Mutating a nanobody against L-rhamnose mutarotase

The target is L-rhamnose mutarotase from Blautia: MKRFGEVIKVKPEKFEEYKKLHNEIWPSIVQKQKEANMQNFTIFYRDGYLFKYFEYVGDNYEEDMKKLAADEENKRWLTFTDPCQEPVETAGEQEWWAPMENIFHIL

The starting nanobody, numbered sequentially along its chain, is: QVQLQESGGGLVQAGGSLRLSCTASGRTSKILVMGWFRQAPGKDREFVAAIRLIYNVTDNAGSVKGRFTISRDNAKNTVYLQMNSLKPEDTAVYYCAAKLRPVGLLEEDFDYWGQGTQVTVSS

Predicted structure:
Amino acid sequence: MKRFGEVIKVKPEKFEEYKKLHNEIWPSIVQKQKEANMQNFTIFYRDGYLFKYFEYVGDNYEEDMKKLAADEENKRWLTFTDPCQEPVETAGEQEWWAPMENIFHIL
Amino acid sequence: QVQLQESGGGLVQAGGSLRLSCTASGRTSKILVMGWFRQAPGKDREFVAAIRLIYNVTDNAGSVKGRFTISRDNAKNTVYLQMNSLKPEDTAVYYCAAKLRPVGLLEEDFDYWGQGTQVTVSS
Repeated sequence: MKRFGEVIKVKPEKFEEYKKLHNEIWPSIVQKQKEANMQNFTIFYRDGYLFKYFEYVGDNYEEDMKKLAADEENKRWLTFTDPCQEPVETAGEQEWWAPMENIFHIL
Repeated sequence: QVQLQESGGGLVQAGGSLRLSCTASGRTSKILVMGWFRQAPGKDREFVAAIRLIYNVTDNAGSVKGRFTISRDNAKNTVYLQMNSLKPEDTAVYYCAAKLRPVGLLEEDFDYWGQGTQVTVSS
């Protein structure tokens, strides 16, 4: 099991829309994330930032993320969520959500 | 500020092949998708192919699927369009495009555009 934390900004005028999208999440998107071996997918909000946490329980992370990224239903879902977001200023090359360092965990 | 420069266009006989290149320069670190559009005379610009730079996920228009392949080099600033089995209807100006958002393949989703390179396929 691997634990991931990622951060992105949400546009202030789009935050209510962003929350509504997730309150009404498409069942197909829930299934696609499960098929990608993701669990406990959680998004927190504070001060204009969205903080994503999820756990990966599969055997090949890159392969699963590539399949999810190529999935047509997932791409369609992201056409609604991506316009609500903008990367943090410190995001690296090719990063939309920026990875956060995992500095502490207790079982 | 991103600048895109296409190369590799030209005249080719039907059934032939061409490889287009597009090099990005300037502030390229935020580019997430690069792709190709084309515009035949008197027609709207249409999507051809795109590659998402993370994971190298590719998308192709149905009309070129199986004939055209988009790829990129290890430097991340250059993408290629390998065009095989060319047909006269592939004649167009080919434009490189880049975008800062991960999804969406409509013309309006792309933020930066090259000047275009002419591809002419003779029968």

All structures and binding effects described here are computed predictions, and none is an experimental measurement.

1. Is V103R predicted to make the nanobody stickier to the target? No, less sticky. The mutation replaces a small hydrophobic side chain in CDR3 with a long, positively charged one. Neither the starting design nor this candidate settles into a reliable pose, so no contact can explain the loss. The starting design remains the baseline, the best design so far.

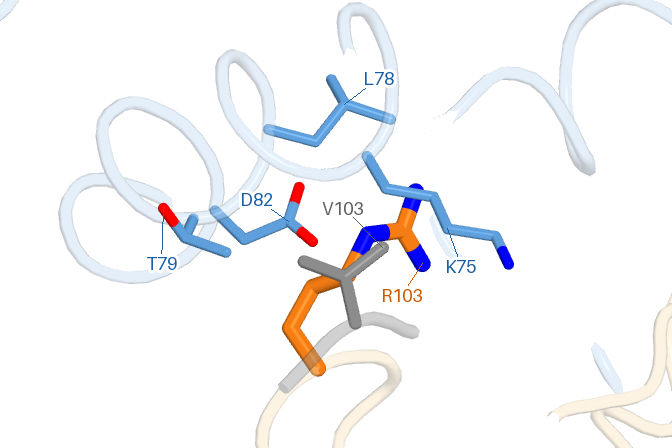
V103R near target Lys75, Leu78, Thr79 and Asp82, with the old side chain in gray, the new one in orange and target residues in blue. The close-ups each come from a single predicted structure, whose polar contacts are dashed; some don't hold up in repeat predictions, and the text doesn't count them.

2. What is I54V predicted to do to complex formation? It leaves it about unaffected. Valine keeps the branched, hydrophobic character of the binder's CDR2 residue Ile54 with one carbon fewer. The pose is uncertain with either side chain, so this says little about what the position needs. The mutation is not kept.

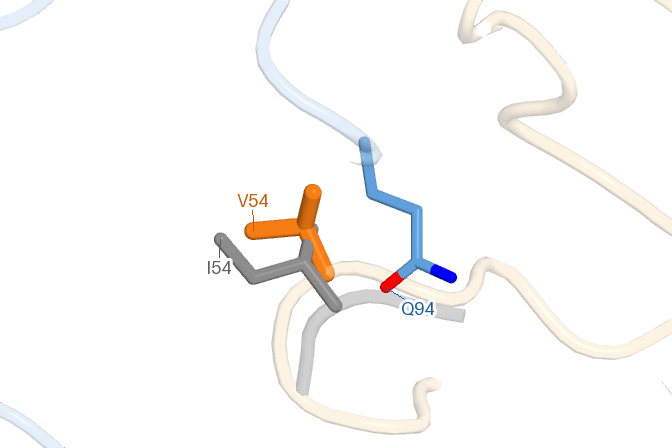
I54V beside target Gln94.

3. Does E108S weaken the modelled interaction? No, it is essentially unaffected. The mutation removes a negative charge from CDR3, and the new Ser108 makes no consistent contact with the target, which may be why so little changes. The baseline keeps Glu108.

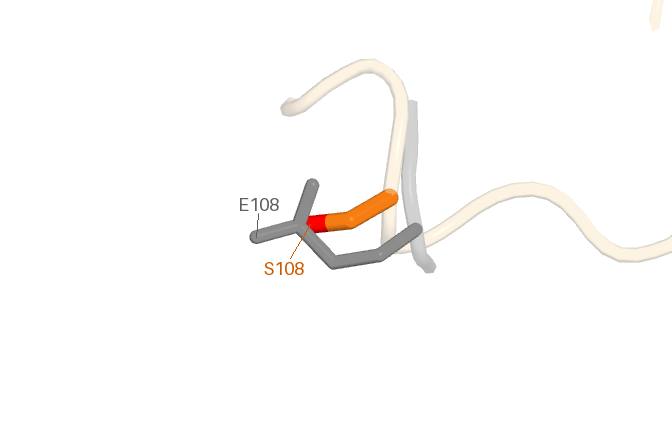
E108S, with no target residue near enough to be drawn.

4. Could L32D cost the binder some of its predicted grip? Yes, the grip loosens. A hydrophobic CDR1 side chain becomes a short, charged one that is costly to shield from water. That cost is only a possible explanation, since neither design has a dependable pose. Leu32 stays.

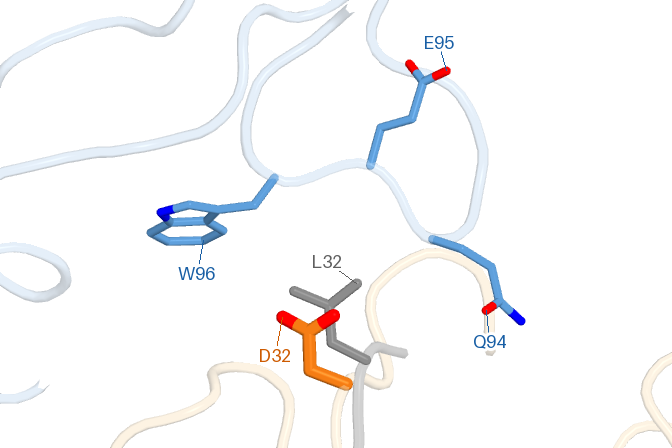
L32D with target Gln94, Glu95 and Trp96.

5. Does the Y55L candidate gain or lose predicted affinity compared with the baseline? It loses affinity. The binder's CDR2 gives up a flat aromatic ring and its hydroxyl for a smaller, branched side chain. The ring may matter here, although the placement of both designs is too uncertain to show how. The mutation is dropped.

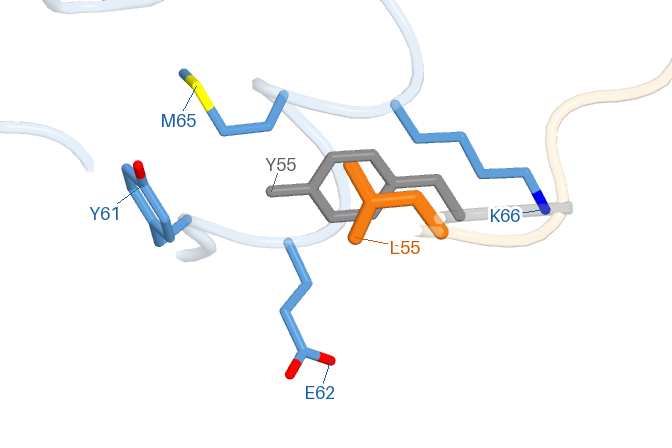
Y55L with target Tyr61, Glu62, Met65 and Lys66.

6. Should L100D + G104Y + F110Y be expected to bind worse than the baseline? Yes, worse. All three mutations lie in CDR3, where they add a negative charge, replace a flexible glycine with a bulky ring and put a hydroxyl on another ring. There is no trustworthy pose before or after, and their effects cannot be separated. None is kept.

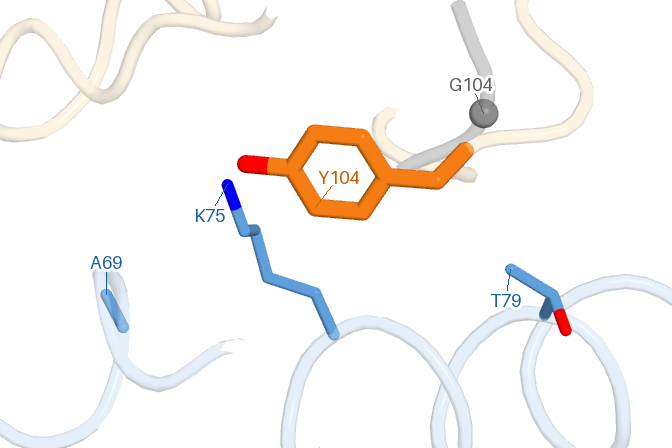
G104Y with target Ala69, Lys75 and Thr79.

7. Does I31L + L32F + N56T make the binder stickier in the model? No, it is less sticky. Two hydrophobic CDR1 residues change shape, and a polar CDR2 residue becomes a branched one. The pose stays unresolved, so contacts offer no explanation and no single mutation can be blamed. The starting design is still the baseline.

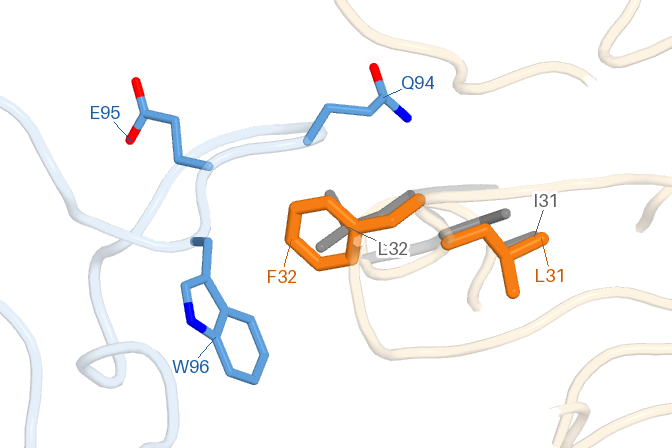
L32F and I31L with target Gln94, Glu95 and Trp96.

8. How is Y55F predicted to affect complex formation? Complex formation is favored. The binder now takes up a credible pose, with Phe55 in CDR2 lying against Glu62, Met65 and Lys66 in a helical part of the target. Methionine and the carbon stretches of glutamate and lysine can make a good bed for a nonpolar ring. Tyrosine's hydroxyl may be awkward to accommodate there, while the leucine of candidate 5 may offer too little flat surface. This candidate becomes the baseline.

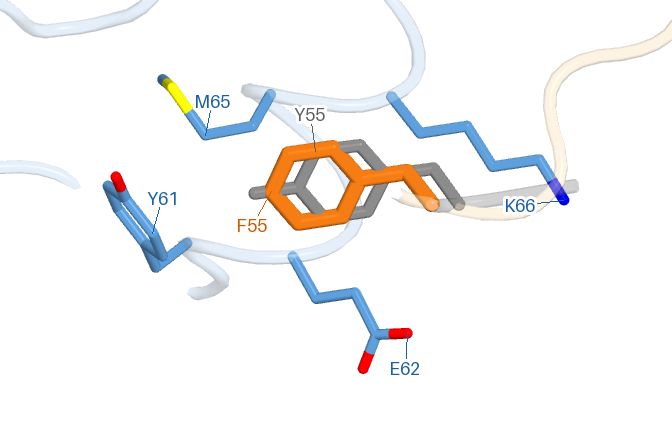
Y55F with target Tyr61, Glu62, Met65 and Lys66.

9. Is L53S + F55V + R101M predicted to weaken the interaction? Yes, greatly, and the pose is no longer reliable. In the baseline, CDR2 residue Leu53 rests on target Gln94, and Phe55 covers its helical patch. Arg101 in CDR3 forms a salt bridge with target Asp82, hydrogen bonds to the backbone of Asp82 and Gln85, and leans on Trp96, though it also lies near the positive Lys11. Methionine cannot replace those polar bonds, and serine and valine offer less packing surface. Any of these changes could contribute, and all are dropped.

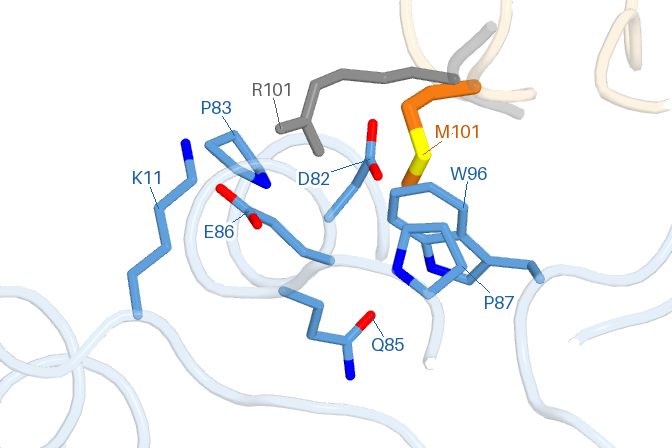
R101M, overlaid on the baseline's pose, with target residues including Lys11, Asp82, Gln85, Glu86 and Trp96.

10. Could L100V loosen the modelled grip on the target? Yes, sharply. The binder's Leu100 in CDR3 only grazes target Trp96, yet with valine the model finds no convincing pose. So slight a contact does not explain the result. One possibility is that valine, which branches close to the backbone, disturbs the loop that presents Arg101. The baseline is unchanged.

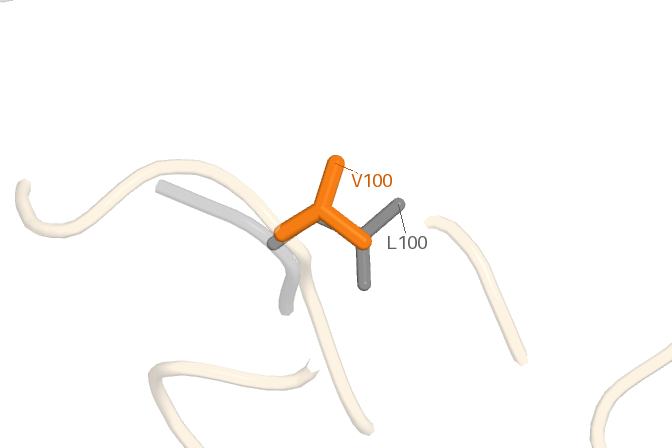
L100V, with no target residue within drawing range.

11. Does L32R + F55I + V103G gain or lose computed affinity? It loses a great deal, along with a defined pose. Three hydrophobic contacts of the baseline are altered together: Leu32 on target Gln94 and Trp96, Phe55 on Glu62, Met65 and Lys66, and Val103 on Leu78, Thr79 and Asp82. Adding a charge at the first, removing the ring at the second and deleting the side chain at the third could each spoil packing. The candidate is set aside.

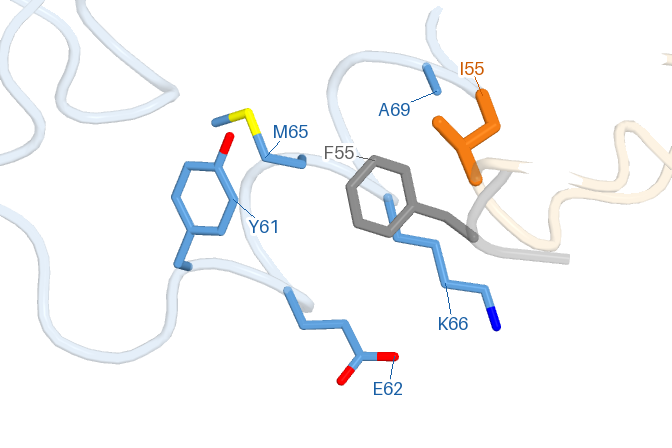
F55I, superposed on the baseline's pose, with target Tyr61, Glu62, Met65, Lys66 and Ala69.

12. Is K30R + I31T + L32R expected to bind worse than the baseline? Yes, far worse, with no dependable pose. In the baseline's CDR1, Lys30 hydrogen bonds to the backbone of target Ala91, Ile31 brushes Gln94, and Leu32 sits against Gln94 and Trp96. Losing the leucine's packing is a plausible cause, in line with the aspartate result in candidate 4, but the other two mutations may share the blame. None is carried forward.

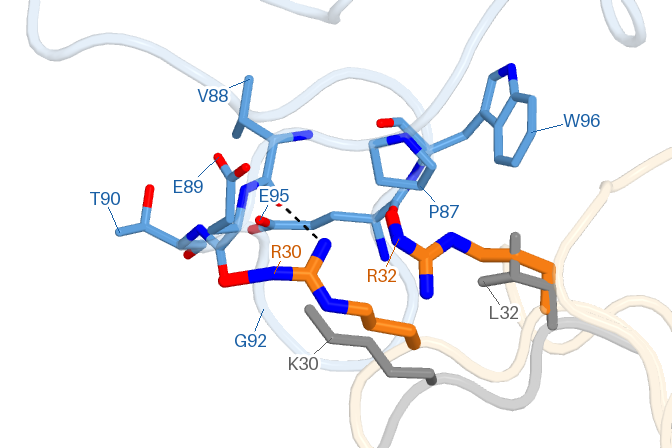
L32R and K30R with target residues including Glu89, Thr90, Gly92, Glu95 and Trp96.

13. Does N56G make the binder stickier, according to the prediction? No, less sticky, and its placement becomes uncertain. The binder's Asn56 makes only a glancing contact with target Lys66, which hardly accounts for the loss. Glycine may instead make CDR2 too flexible right beside Phe55. Asn56 is retained.

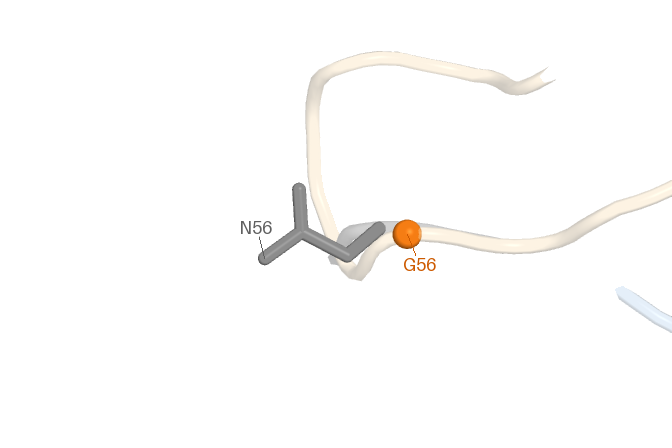
N56G, with no target residue close enough to appear.

14. What does the model predict for complex formation with K30Y + L32R + R101H? It is strongly disfavored, and no clear pose remains. The mutations replace the binder residues that bond to the backbone of target Ala91, pack against Gln94 and Trp96, and pair with Asp82. Histidine is shorter than arginine and mostly uncharged at neutral pH, so it is probably a poor stand-in for that salt bridge. Its share of the loss is unknown, and the baseline stands.

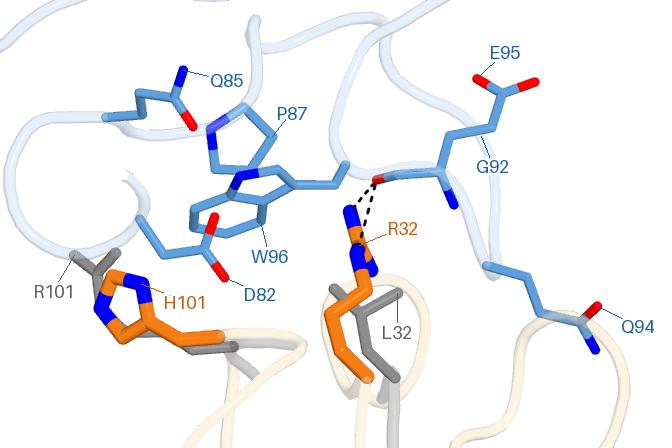
R101H and L32R with target residues including Asp82, Gln85, Gln94, Glu95 and Trp96.

15. Does L53N weaken the predicted interaction? Yes, by a wide margin. The binder's Leu53 packs against target Gln94, whereas the asparagine candidate has no reliable pose. The two side chains are similar in size, which suggests that the position needs nonpolar surface, even though its partner is a polar residue. The mutation is discarded.

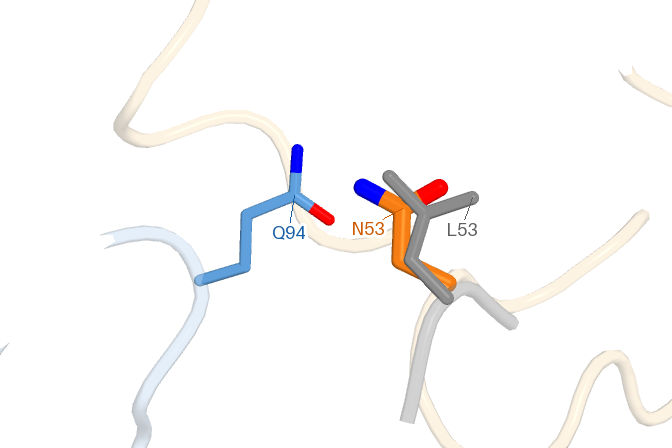
L53N beside target Gln94.

16. Could L53F + L100E + V103M cost the binder some of its computed grip? No, the grip tightens greatly. Phe53 keeps the packing on target Gln94, and Glu100, like the leucine before it, only skims Trp96. Met103 retains valine's contacts with Leu78, Thr79 and Asp82 and also reaches Lys75, so a longer uncharged side chain may cover this helical surface better. Elsewhere, the binder's Leu32 gains packing on target Glu95, Arg52 gains a hydrogen bond to the Ala69 backbone, and framework Asn74 gains one to Gln94. A backbone hydrogen bond between binder Ser29 and target Gln94 is lost. The interface seems to resettle, and no one mutation can take the credit. All three join Y55F in the new baseline.

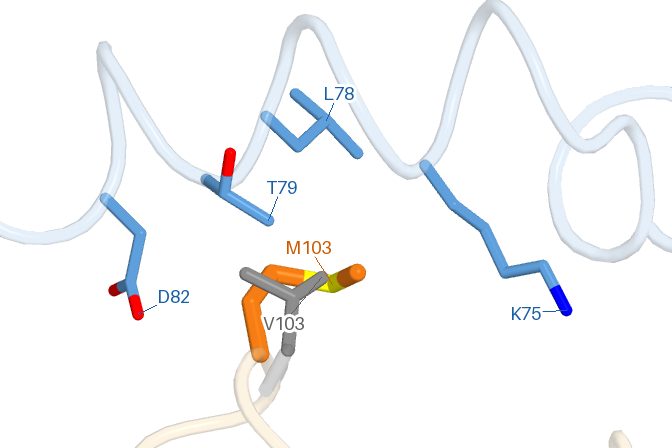
V103M with target Lys75, Leu78, Thr79 and Asp82.

17. Does S29N gain or lose predicted affinity against the baseline? Neither, as affinity is about conserved. Serine and asparagine at this CDR1 position both rest against target Glu93, and the larger side chain finds no new partner. Either small polar residue appears acceptable, and the baseline keeps Ser29.

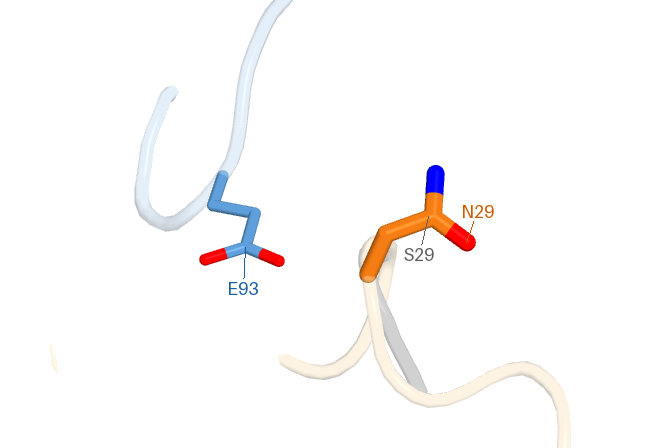
S29N beside target Glu93.

18. Should F53N + R101H + M103Q bind worse than the baseline in the model? Yes, much worse, and the pose becomes unreliable. Polar amides replace the binder's Phe53, which packs on target Gln94, and Met103, which spans Lys75 to Asp82. Histidine replaces an Arg101 that in this baseline forms salt bridges with both Asp82 and Glu86. Asparagine at 53 is already harmful alone in candidate 15, but the three effects cannot be separated here. The mutations are not kept.

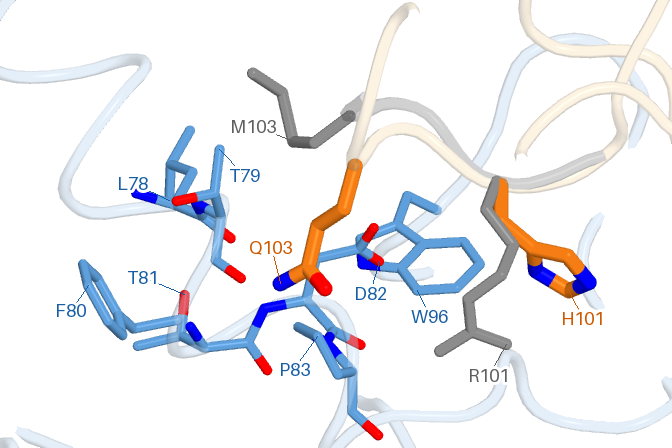
R101H and M103Q, laid over the baseline's pose, with target residues including Leu78, Thr79, Asp82 and Trp96.

The best design overall is candidate 16, which carries L53F + Y55F + L100E + V103M. It is predicted to bind far better than the starting design, with moderate confidence in the modelled interface.

Its sequence is: QVQLQESGGGLVQAGGSLRLSCTASGRTSKILVMGWFRQAPGKDREFVAAIRFIFNVTDNAGSVKGRFTISRDNAKNTVYLQMNSLKPEDTAVYYCAAKERPMGLLEEDFDYWGQGTQVTVSS

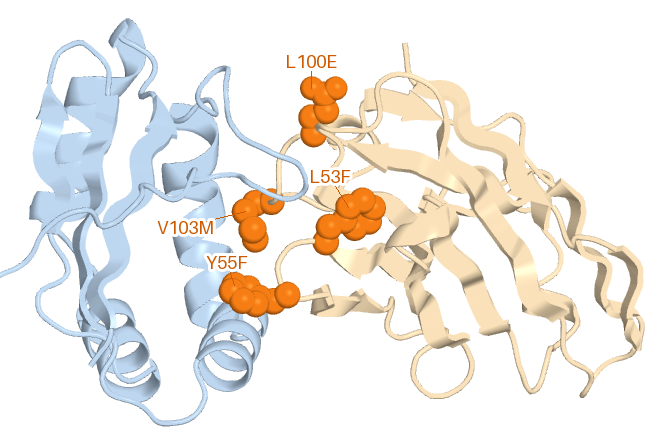
The whole final complex, with the target in pale blue, the binder in pale orange and the side chains that differ from the start as orange spheres.

On the target's helices, the predictions favor nonpolar packing. Phenylalanine at binder position 55, against Glu62, Met65 and Lys66, is the one improvement traced to a single mutation. Methionine at 103, across Lys75, Leu78, Thr79 and Asp82, is supported only as part of a combination. On the target loop from Gln94 to Trp96, the favored design places hydrophobic side chains at 32, 53 and 54, with leucine or phenylalanine serving at 53.

Polar contacts complete the modelled interface. The binder's Arg101 pairs with target Asp82 and Glu86, and every candidate that replaces it fares far worse, though always with other mutations present. Binder Asp59 pairs with target Lys75, Arg52 bonds to the Ala69 backbone, and framework Arg72 and Asn74 bond to Gln94, but these binder positions are untested.

The predictions argue against aspartate at 32, asparagine at 53, leucine at 55, glycine at 56, valine at 100 and arginine at 103. They favor keeping the packing positions hydrophobic, preserving Arg101 and taking care with neighboring loop residues, which can matter even when they make almost no contact with the target.